# Reading the interface of a minibinder for an MmcQ/YjbR protein

The target is an MmcQ/YjbR family DNA-binding protein from Parvularculaceae. Its site spans strands bearing F64, R76 and W107, loops bearing W50, H71 and Y100, and the helical residues L102 and R104.

Target sequence: MQSPGANGRNCGLATPALEKPMPSKRLLAAQEKLRRYGLTLPEAFEDHPWGHIALKVRKKAFVFLSGTEFHEGKLRITVKLPRSGEIVKETLPYVEAAGYGLGRSGWITARFAPKDRIDIAMLCDWIDQSYVAIAPKKLGALVAAHRRGES

The starting binder has 67 residues and three helices: QRPLTEQEAEMFLAAAIYSQEIEEAKKDPERRKKMIAFLERLLREQGGKMTPEEREKLRQILRELLQ

Folding the sequences together gives this model.
């Protein structure tokens, strides 16, 4: 009889099917910082393909973020790192190649639990590298020049 | 609609990336075969969670790979 009344209000919360952990405030704040940073890059805009957050330039995504779906309560960021991807995968325990063969193209995924240290400056450098790899050459050059202080 | 599982989320992520890197996939026969199989599986298993526009985009990519 686990009818609606047996556990008090069986939906004392909104729905029993939503037993997923709520994302931590730290992870939501980190995601917002990364999203805002990526949107500062030339012509960057936000899209939601299949429910993810995608930051795009000229129809191509250069960053994917969890959005509202934090599997196992973790923040996920996926970026393309053609230069540092192999080193990063080997040295950082929270990084792995993106699945389905995408690691061969330099795509990596990092996952952060609520108590993990999150180096926002490093992740923003990753976002820059990913943008440069994806954007048209002229737009990427603006970002690369800015990083070198040539603005 | 229920939330995506982690595996489903990874599949949709991969689909988005392959769709924007299709020309690189065409140059590697092994990647081309894997991408075709992956897209067919995605459309079959997860097509109901896509908009009609998303499904048609993936079908166009699949047709291009099969040429």
């Amino acid at each position: 009889m686990q009818s609606p009344g047996a556990n008090g209000r069986n939906c004392g919360l909104a729905t029993p099917a939503l037993e997923k952990p709520m994302p931590s405030k730290r992870l939501l704040a980190a995601q917002e910082k990364l999203r805002r940073y990526g949107l500062t890059l030339p012509e960057a805009f936000e899209d939601h393909p299949w429910g993810h957050i995608a930051l795009k330039v000229r129809k191509k995504a250069f960053v994917f973020l969890s959005g509202t779906e934090f599997h196992e309560g973790k923040l996920r960021i996926t970026v393309k790192l053609p230069r540092s991807g192999e080193i990063v995968k080997e040295t950082l325990p929270y990084v792995e190649a993106a699945g389905y063969g995408l690691g061969r193209s330099g795509w990596i995924t990092a996952r952060f639990a609520p108590k993990d240290r999150i180096d926002i400056a490093m992740l923003c450098d990753w976002i820059d590298q990913s943008y440069v790899a994806i954007a048209p050459k002229k737009l990427g050059a603006l970002v690369a020049a800015h990083r070198r202080g040539e603005s | 609609q229920r939330p995506l599982t982690e595996q489903e989320a990874e599949m949709f992520l991969a689909a988005a990336i392959y769709s924007q890197e299709i020309e690189e996939a065409k140059k590697d026969p092994e990647r081309r075969k894997k991408m075709i199989a992956f897209l067919e599986r995605l459309l079959r298993e997860q097509g109901g969670k896509m908009t009609p526009e998303e499904r048609e985009k993936l079908r166009q990519i699949l047709r291009e790979l099969l040429q």

All structures and changes in binding here are predictions, not measurements. Each step mutates the binder and compares the result with the best design so far.

## The N-terminal loop and the target's aromatic loops

Q: Binder P3, in the N-terminal loop, only grazes target E69. Is P3I expected to keep, gain or lose binding?

A: It is likely to gain, and I3 is carried forward. The isoleucine has no consistent partner, though later modelling puts it against target K20, so contacts explain little.

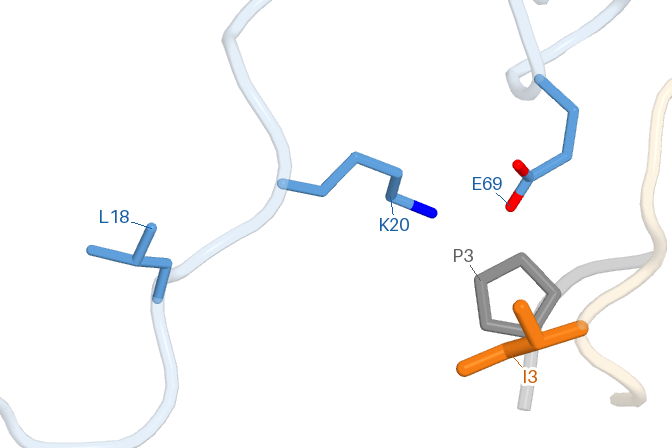
P3I near target L18, K20 and E69, with the old side chain gray, the new one orange and target residues blue. These views use one predicted model apiece and draw its polar contacts as dashes; the text goes by what most predictions agree on, which may be fewer bonds.

Q: Binder M11 and F12, in helix 1, rest on target Y100 and W50 respectively, and E54 in helix 3 also meets W50. True or false: M11E, F12R and E54F together change binding very little.

A: False; predicted binding improves, and all three stay. E11 and R12 keep their predecessors' partners, while F54 lies against target Y100, as binder L42 now does. Enclosing that ring may help, but no mutation can be credited alone.

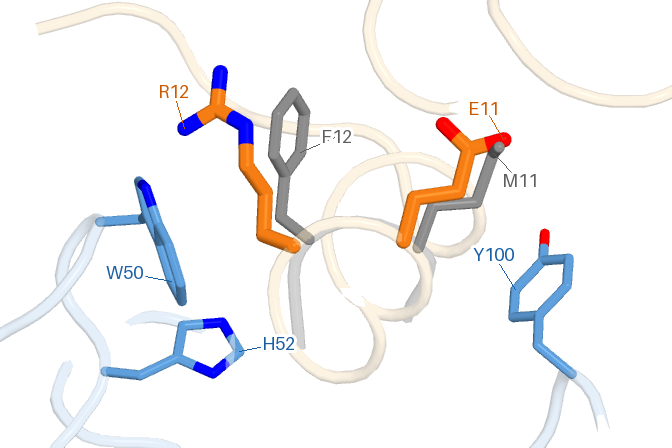
F12R and M11E with target W50, H52 and Y100.

## The middle of helix 1

Q: Binder I17 nestles among target F64, L102 and W107. Is binding diminished in the I17F variant?

A: Yes, predicted binding is greatly diminished. F17 retains target L102 and W107 but loses F64, and binder E21 loses its bonds to target K80 and W107. A rigid ring probably fits this hydrophobic pocket poorly.

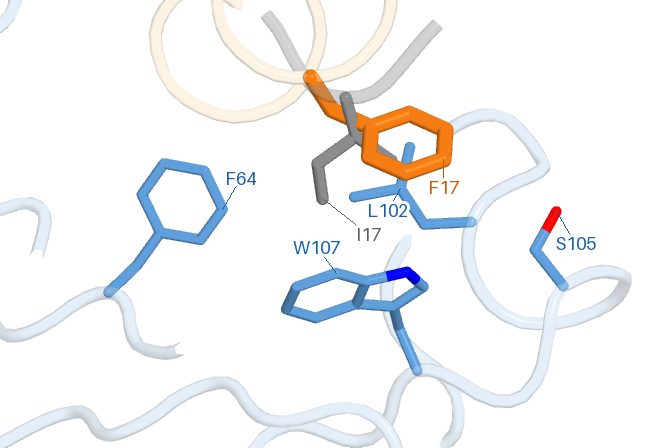
I17F with target F64, L102, S105 and W107.

Q: Besides I17 in that pocket, binder E24 forms a salt bridge with target K60, and L42 in helix 2 touches target Y100. Could I17V, E24Y and L42I boost binding?

A: No, they likely reduce it. V17 and I42 keep the same partners, while Y24 hydrogen-bonds to target K60 and the I134 backbone. A less full pocket or the missing salt bridge could be responsible.

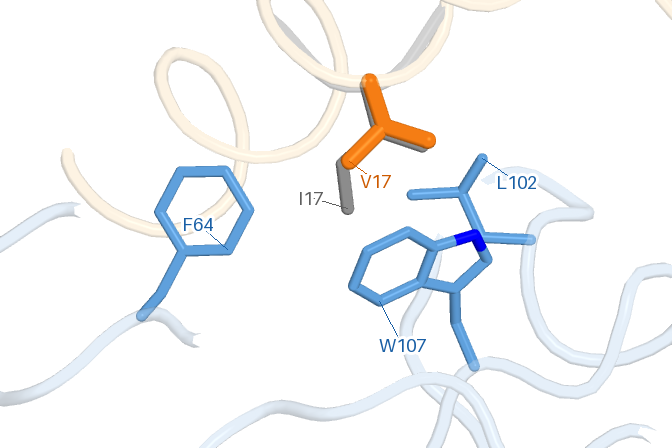
I17V with target F64, L102 and W107.

Q: Binder I3 touches target K20, A9 meets H71, L13 lies on F64 and T78, and I17 occupies the pocket. If we swap in I3V, A9V, L13M and I17M, does the binder hold on any differently?

A: Yes, it is predicted to hold on better, and all four are adopted. V3 meets target E69, V9 adds H52, M13 adds W50 and R76, and M17 keeps the pocket contacts. Flexible methionines may follow this surface well, though their share is unknown. The gain comes despite binder E21 losing its bonds to target K80 and W107, so that loss alone probably does not explain I17F.

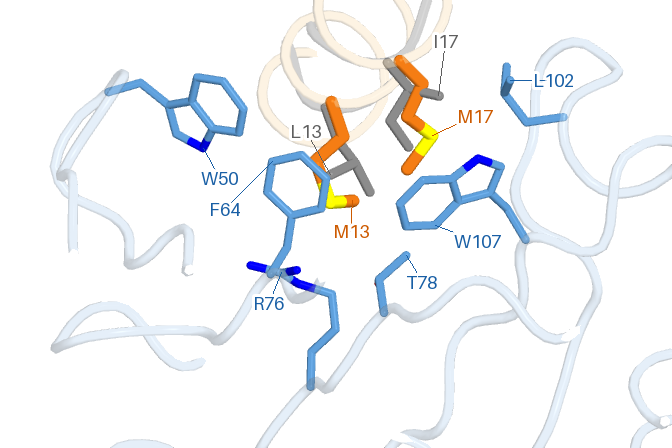
L13M and I17M with target W50, F64, R76, T78, L102 and W107.

## The polar rim and the Y100 loop

Q: Binder E6, in helix 1, touches target H71 and pairs with R111 near the like-charged E72; binder E11 and L42 flank target Y100. Should we expect E6D, E11D and L42F to keep, gain or lose binding?

A: They are likely to lose a great deal. D6 pairs with target R76 instead of R111 and hydrogen-bonds to H71; D11 hydrogen-bonds to Y100, which F42 still touches. The new bonds may not compensate for the shorter acids' limited reach or for crowding by F42.

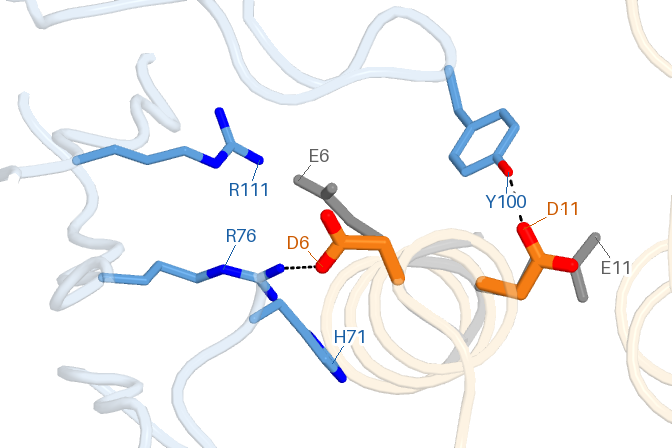
E6D and E11D with target H71, R76, Y100 and R111.

Q: Binder E6 pairs with target R111, and V9 touches H52 and H71. In helix 2, binder F38 lies on target G101 and R104, and Q46 brushes Y100. True or false: E6F, V9P, F38Y and Q46H leave binding about the same.

A: False; computed binding deteriorates sharply. F6 and H46 have no lasting partners, P9 keeps only a backbone hydrogen bond with target H52, and Y38 adds Y100 and a bond to the G101 backbone. The lost salt bridge and a proline straining helix 1 are plausible causes.

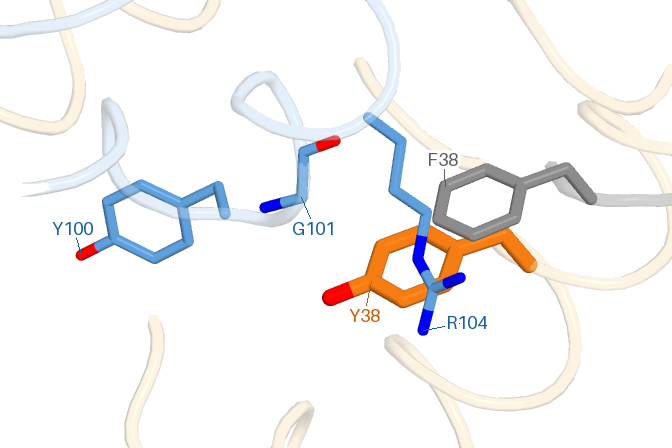
F38Y with target Y100, G101 and R104.

## Along the target's strands

Q: Binder Q20, in helix 1, leans on target K60 and hydrogen-bonds to the A61 backbone. Does Q20D diminish binding?

A: Yes, severely, according to the prediction. D20 still touches target K60, but the backbone bond is gone. Aspartate is shorter and cannot donate a hydrogen bond as an amide can, which probably outweighs any attraction to the lysine.

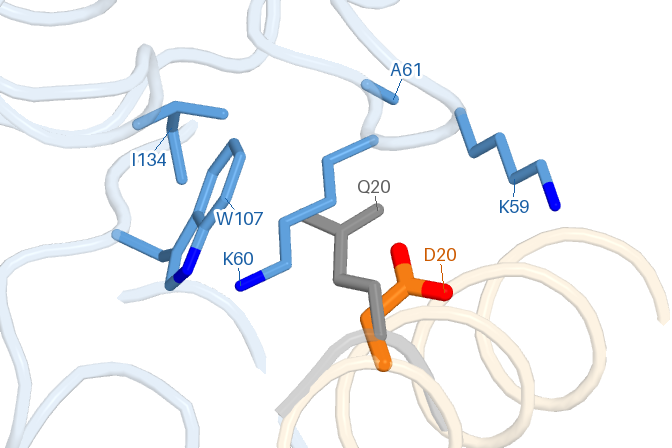
Q20D with target K59, K60, A61, W107 and I134.

Q: Binder L4, in the N-terminal loop, touches target W50 and bonds to H71 through the backbone. Binder M17 fills the pocket, and F38 covers target G101 and R104. Could L4D, M17W and F38T strengthen binding?

A: No, they likely weaken it greatly. D4 loses target W50, T38 scarcely reaches its partners, and W17 gives up F64 while adding K80 and S105. As with I17F, a ring seems ill suited to the pocket, although the other losses may contribute.

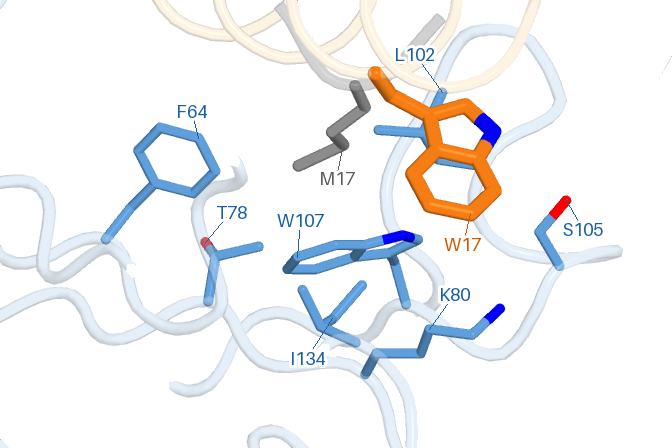
M17W with target F64, T78, K80, L102, S105, W107 and I134.

Q: Binder E11 and L42 touch target Y100, while E21 in helix 1 now only skims target K60, K80 and I134. With E11M, E21W and L42I, does the binder's hold change?

A: Yes, its predicted hold is much weaker. M11 and I42 stay on target Y100, I42 adds G101, and W21 meets L102, while binder F38 loses target R104. Removing two acids near a positively charged surface may be costly.

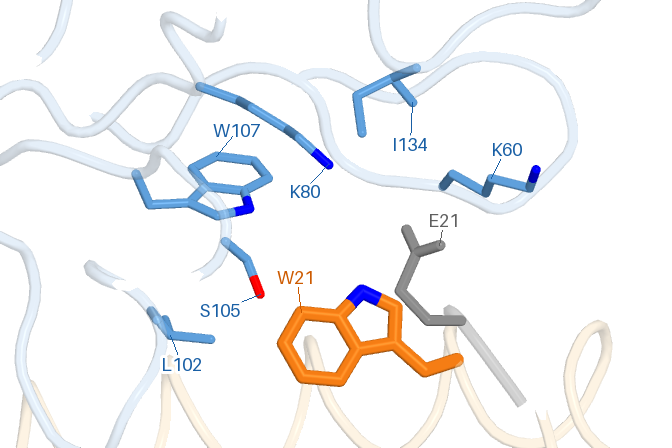
E21W with target K60, K80, L102, S105, W107 and I134.

## Helices 2 and 3 and the flanks of helix 1

Q: Binder F38 rests on target G101 and R104, Q46 skirts Y100, and F54 lies against it. Would F38Y, Q46L and F54L keep, gain or lose binding?

A: They are likely to lose heavily. Y38 adds a hydrogen bond to the target's G101 backbone, L46 has no stable partner, and L54 still touches Y100. The contacts do not account for such a large drop.

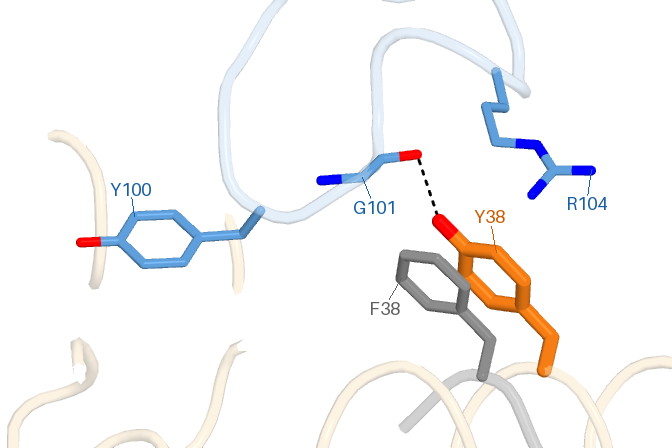
F38Y with target Y100, G101 and R104.

Q: Binder V9 sits against target H52 and H71, E21 lies loosely near K60 and K80, and L42 meets Y100. True or false: V9Y, E21A and L42R make little difference.

A: False; modelled binding falls steeply. Y9 trades target H71 for R76, A21 makes no lasting contact, and R42 stays on Y100. Binder M13 loses target W50 and R76, suggesting that the bulky tyrosine crowds it.

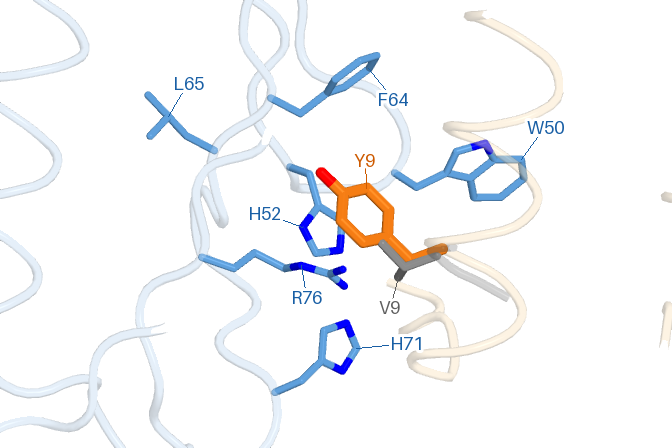
V9Y with target W50, H52, F64, L65, H71 and R76.

Q: Binder A14, in helix 1, and L42 touch target Y100, F38 covers G101 and R104, and E21 is only loosely engaged. Is binding diminished by A14G, E21Q, F38Y and L42Q?

A: Yes, it is predicted to be far weaker. G14 leaves target Y100, Q21 has no regular partner, Y38 retains only R104, and Q42 adds a bond to the G101 backbone. Glycine may loosen the helix, and glutamine may weaken the hydrophobic cluster around target Y100.

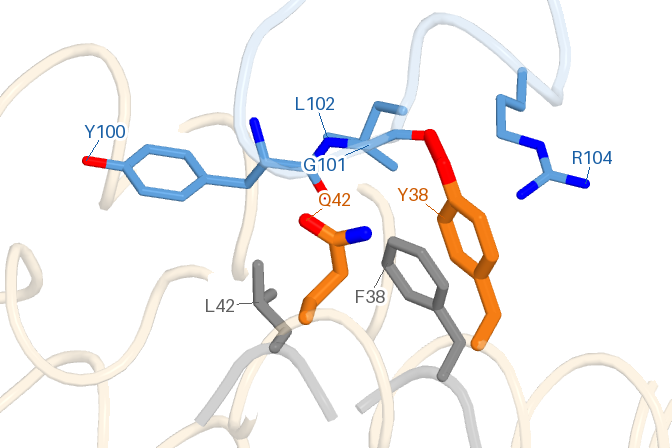
F38Y and L42Q with target Y100, G101, L102 and R104.

## Across the face of helix 1

Q: Binder R12 lies on target W50, M17 in the pocket, and F54 on target Y100. Could R12F, M17I and F54E improve binding?

A: No, they likely reduce it drastically. The binder cannot be placed reliably, so its new contacts are unknown. All three residues were present in the starting design, which suggests that their effects depend on their neighbours.

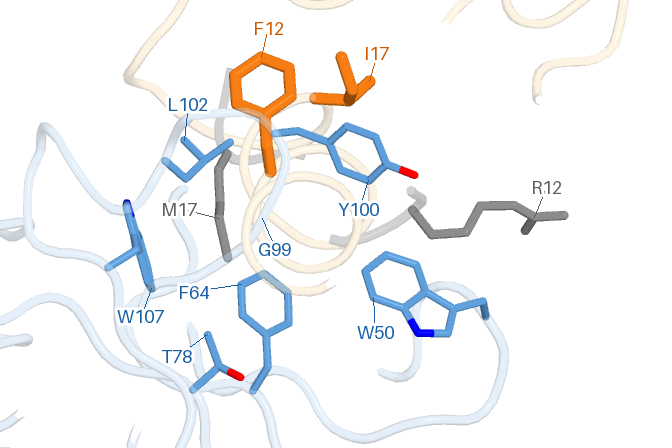
M17I and R12F, laid onto the earlier design's pose, with target W50, F64, T78, G99, Y100, L102 and W107.

Q: Binder E10 pairs with target R111, R12 touches W50, Y18 touches L102 and bonds to the Y100 backbone, and Q20 bonds to the A61 backbone. If we introduce E10L, R12F, Y18S and Q20K, does the binder hold on differently?

A: Yes, it is expected to lose much of its hold, and it docks differently. L10 meets target F64 and W107, F12 stays on W50, S18 moves to H71, and binder K20 meets the target's own K20. Removing the polar anchors probably lets the helix shift.

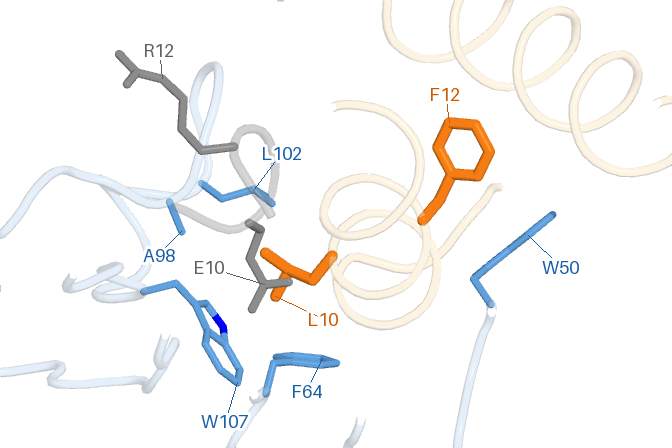
E10L and R12F, with the old binder laid onto the new pose, beside target W50, F64, A98, L102 and W107.

Q: Binder E6 pairs with target R111, V9 touches H52 and H71, M13 spans W50, F64, R76 and T78, and Y18 bonds to the Y100 backbone. Do you expect E6L, V9D, M13L and Y18F to keep, gain or lose binding?

A: They are likely to lose binding. L6 keeps only target H71, L13 loses W50, and F18 touches Y100 and L102 without the hydrogen bond. D9 gains a salt bridge with target R76 and a bond to H52, perhaps too little to compensate.

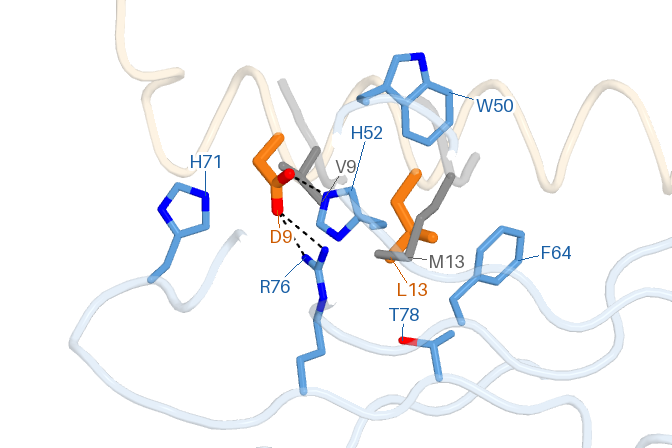
M13L and V9D with target W50, H52, F64, H71, R76 and T78.

## The whole interface

The best design overall carries P3V, A9V, M11E, F12R, L13M, I17M and E54F. It is predicted to bind far better than the start, with a confidently modelled interface.

Final sequence: QRVLTEQEVEERMAAAMYSQEIEEAKKDPERRKKMIAFLERLLREQGGKMTPEFREKLRQILRELLQ

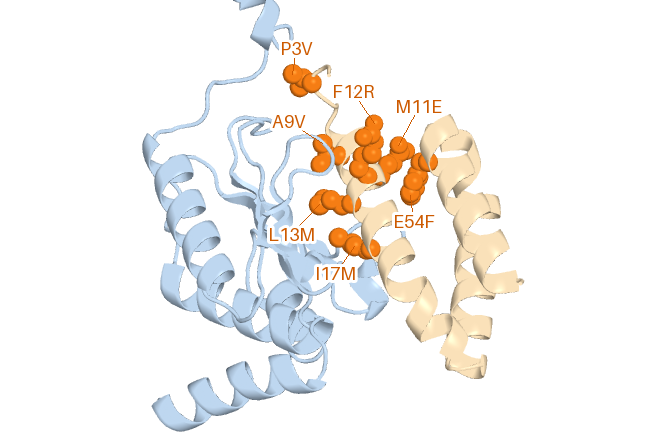
The final complex, with the target pale blue, the binder pale orange and the side chains that differ from the start as orange spheres.

The predictions favor a binder whose first helix lays nonpolar, non-aromatic side chains across target F64: methionine at 13, reaching W50 and R76, and at 17, reaching L102 and W107. Compact valine suits binder position 9, beside the target's histidines. Binder E11, A14, L42 and F54 surround target Y100, with F38 against G101 and R104, while binder L4 and R12 cover target W50.

They also favor polar anchors with enough reach: binder E6 and E10 for target R111, Y18 for the Y100 backbone, and Q20 for the A61 backbone.

The clearest things to avoid, each predicted to be costly by itself, are phenylalanine at binder position 17 and aspartate at 20. Proline or glycine in helix 1, bulky rings at 9, 17 or 21, and replacements for F38 or L42 also fare poorly, though only in combinations that leave the blame uncertain.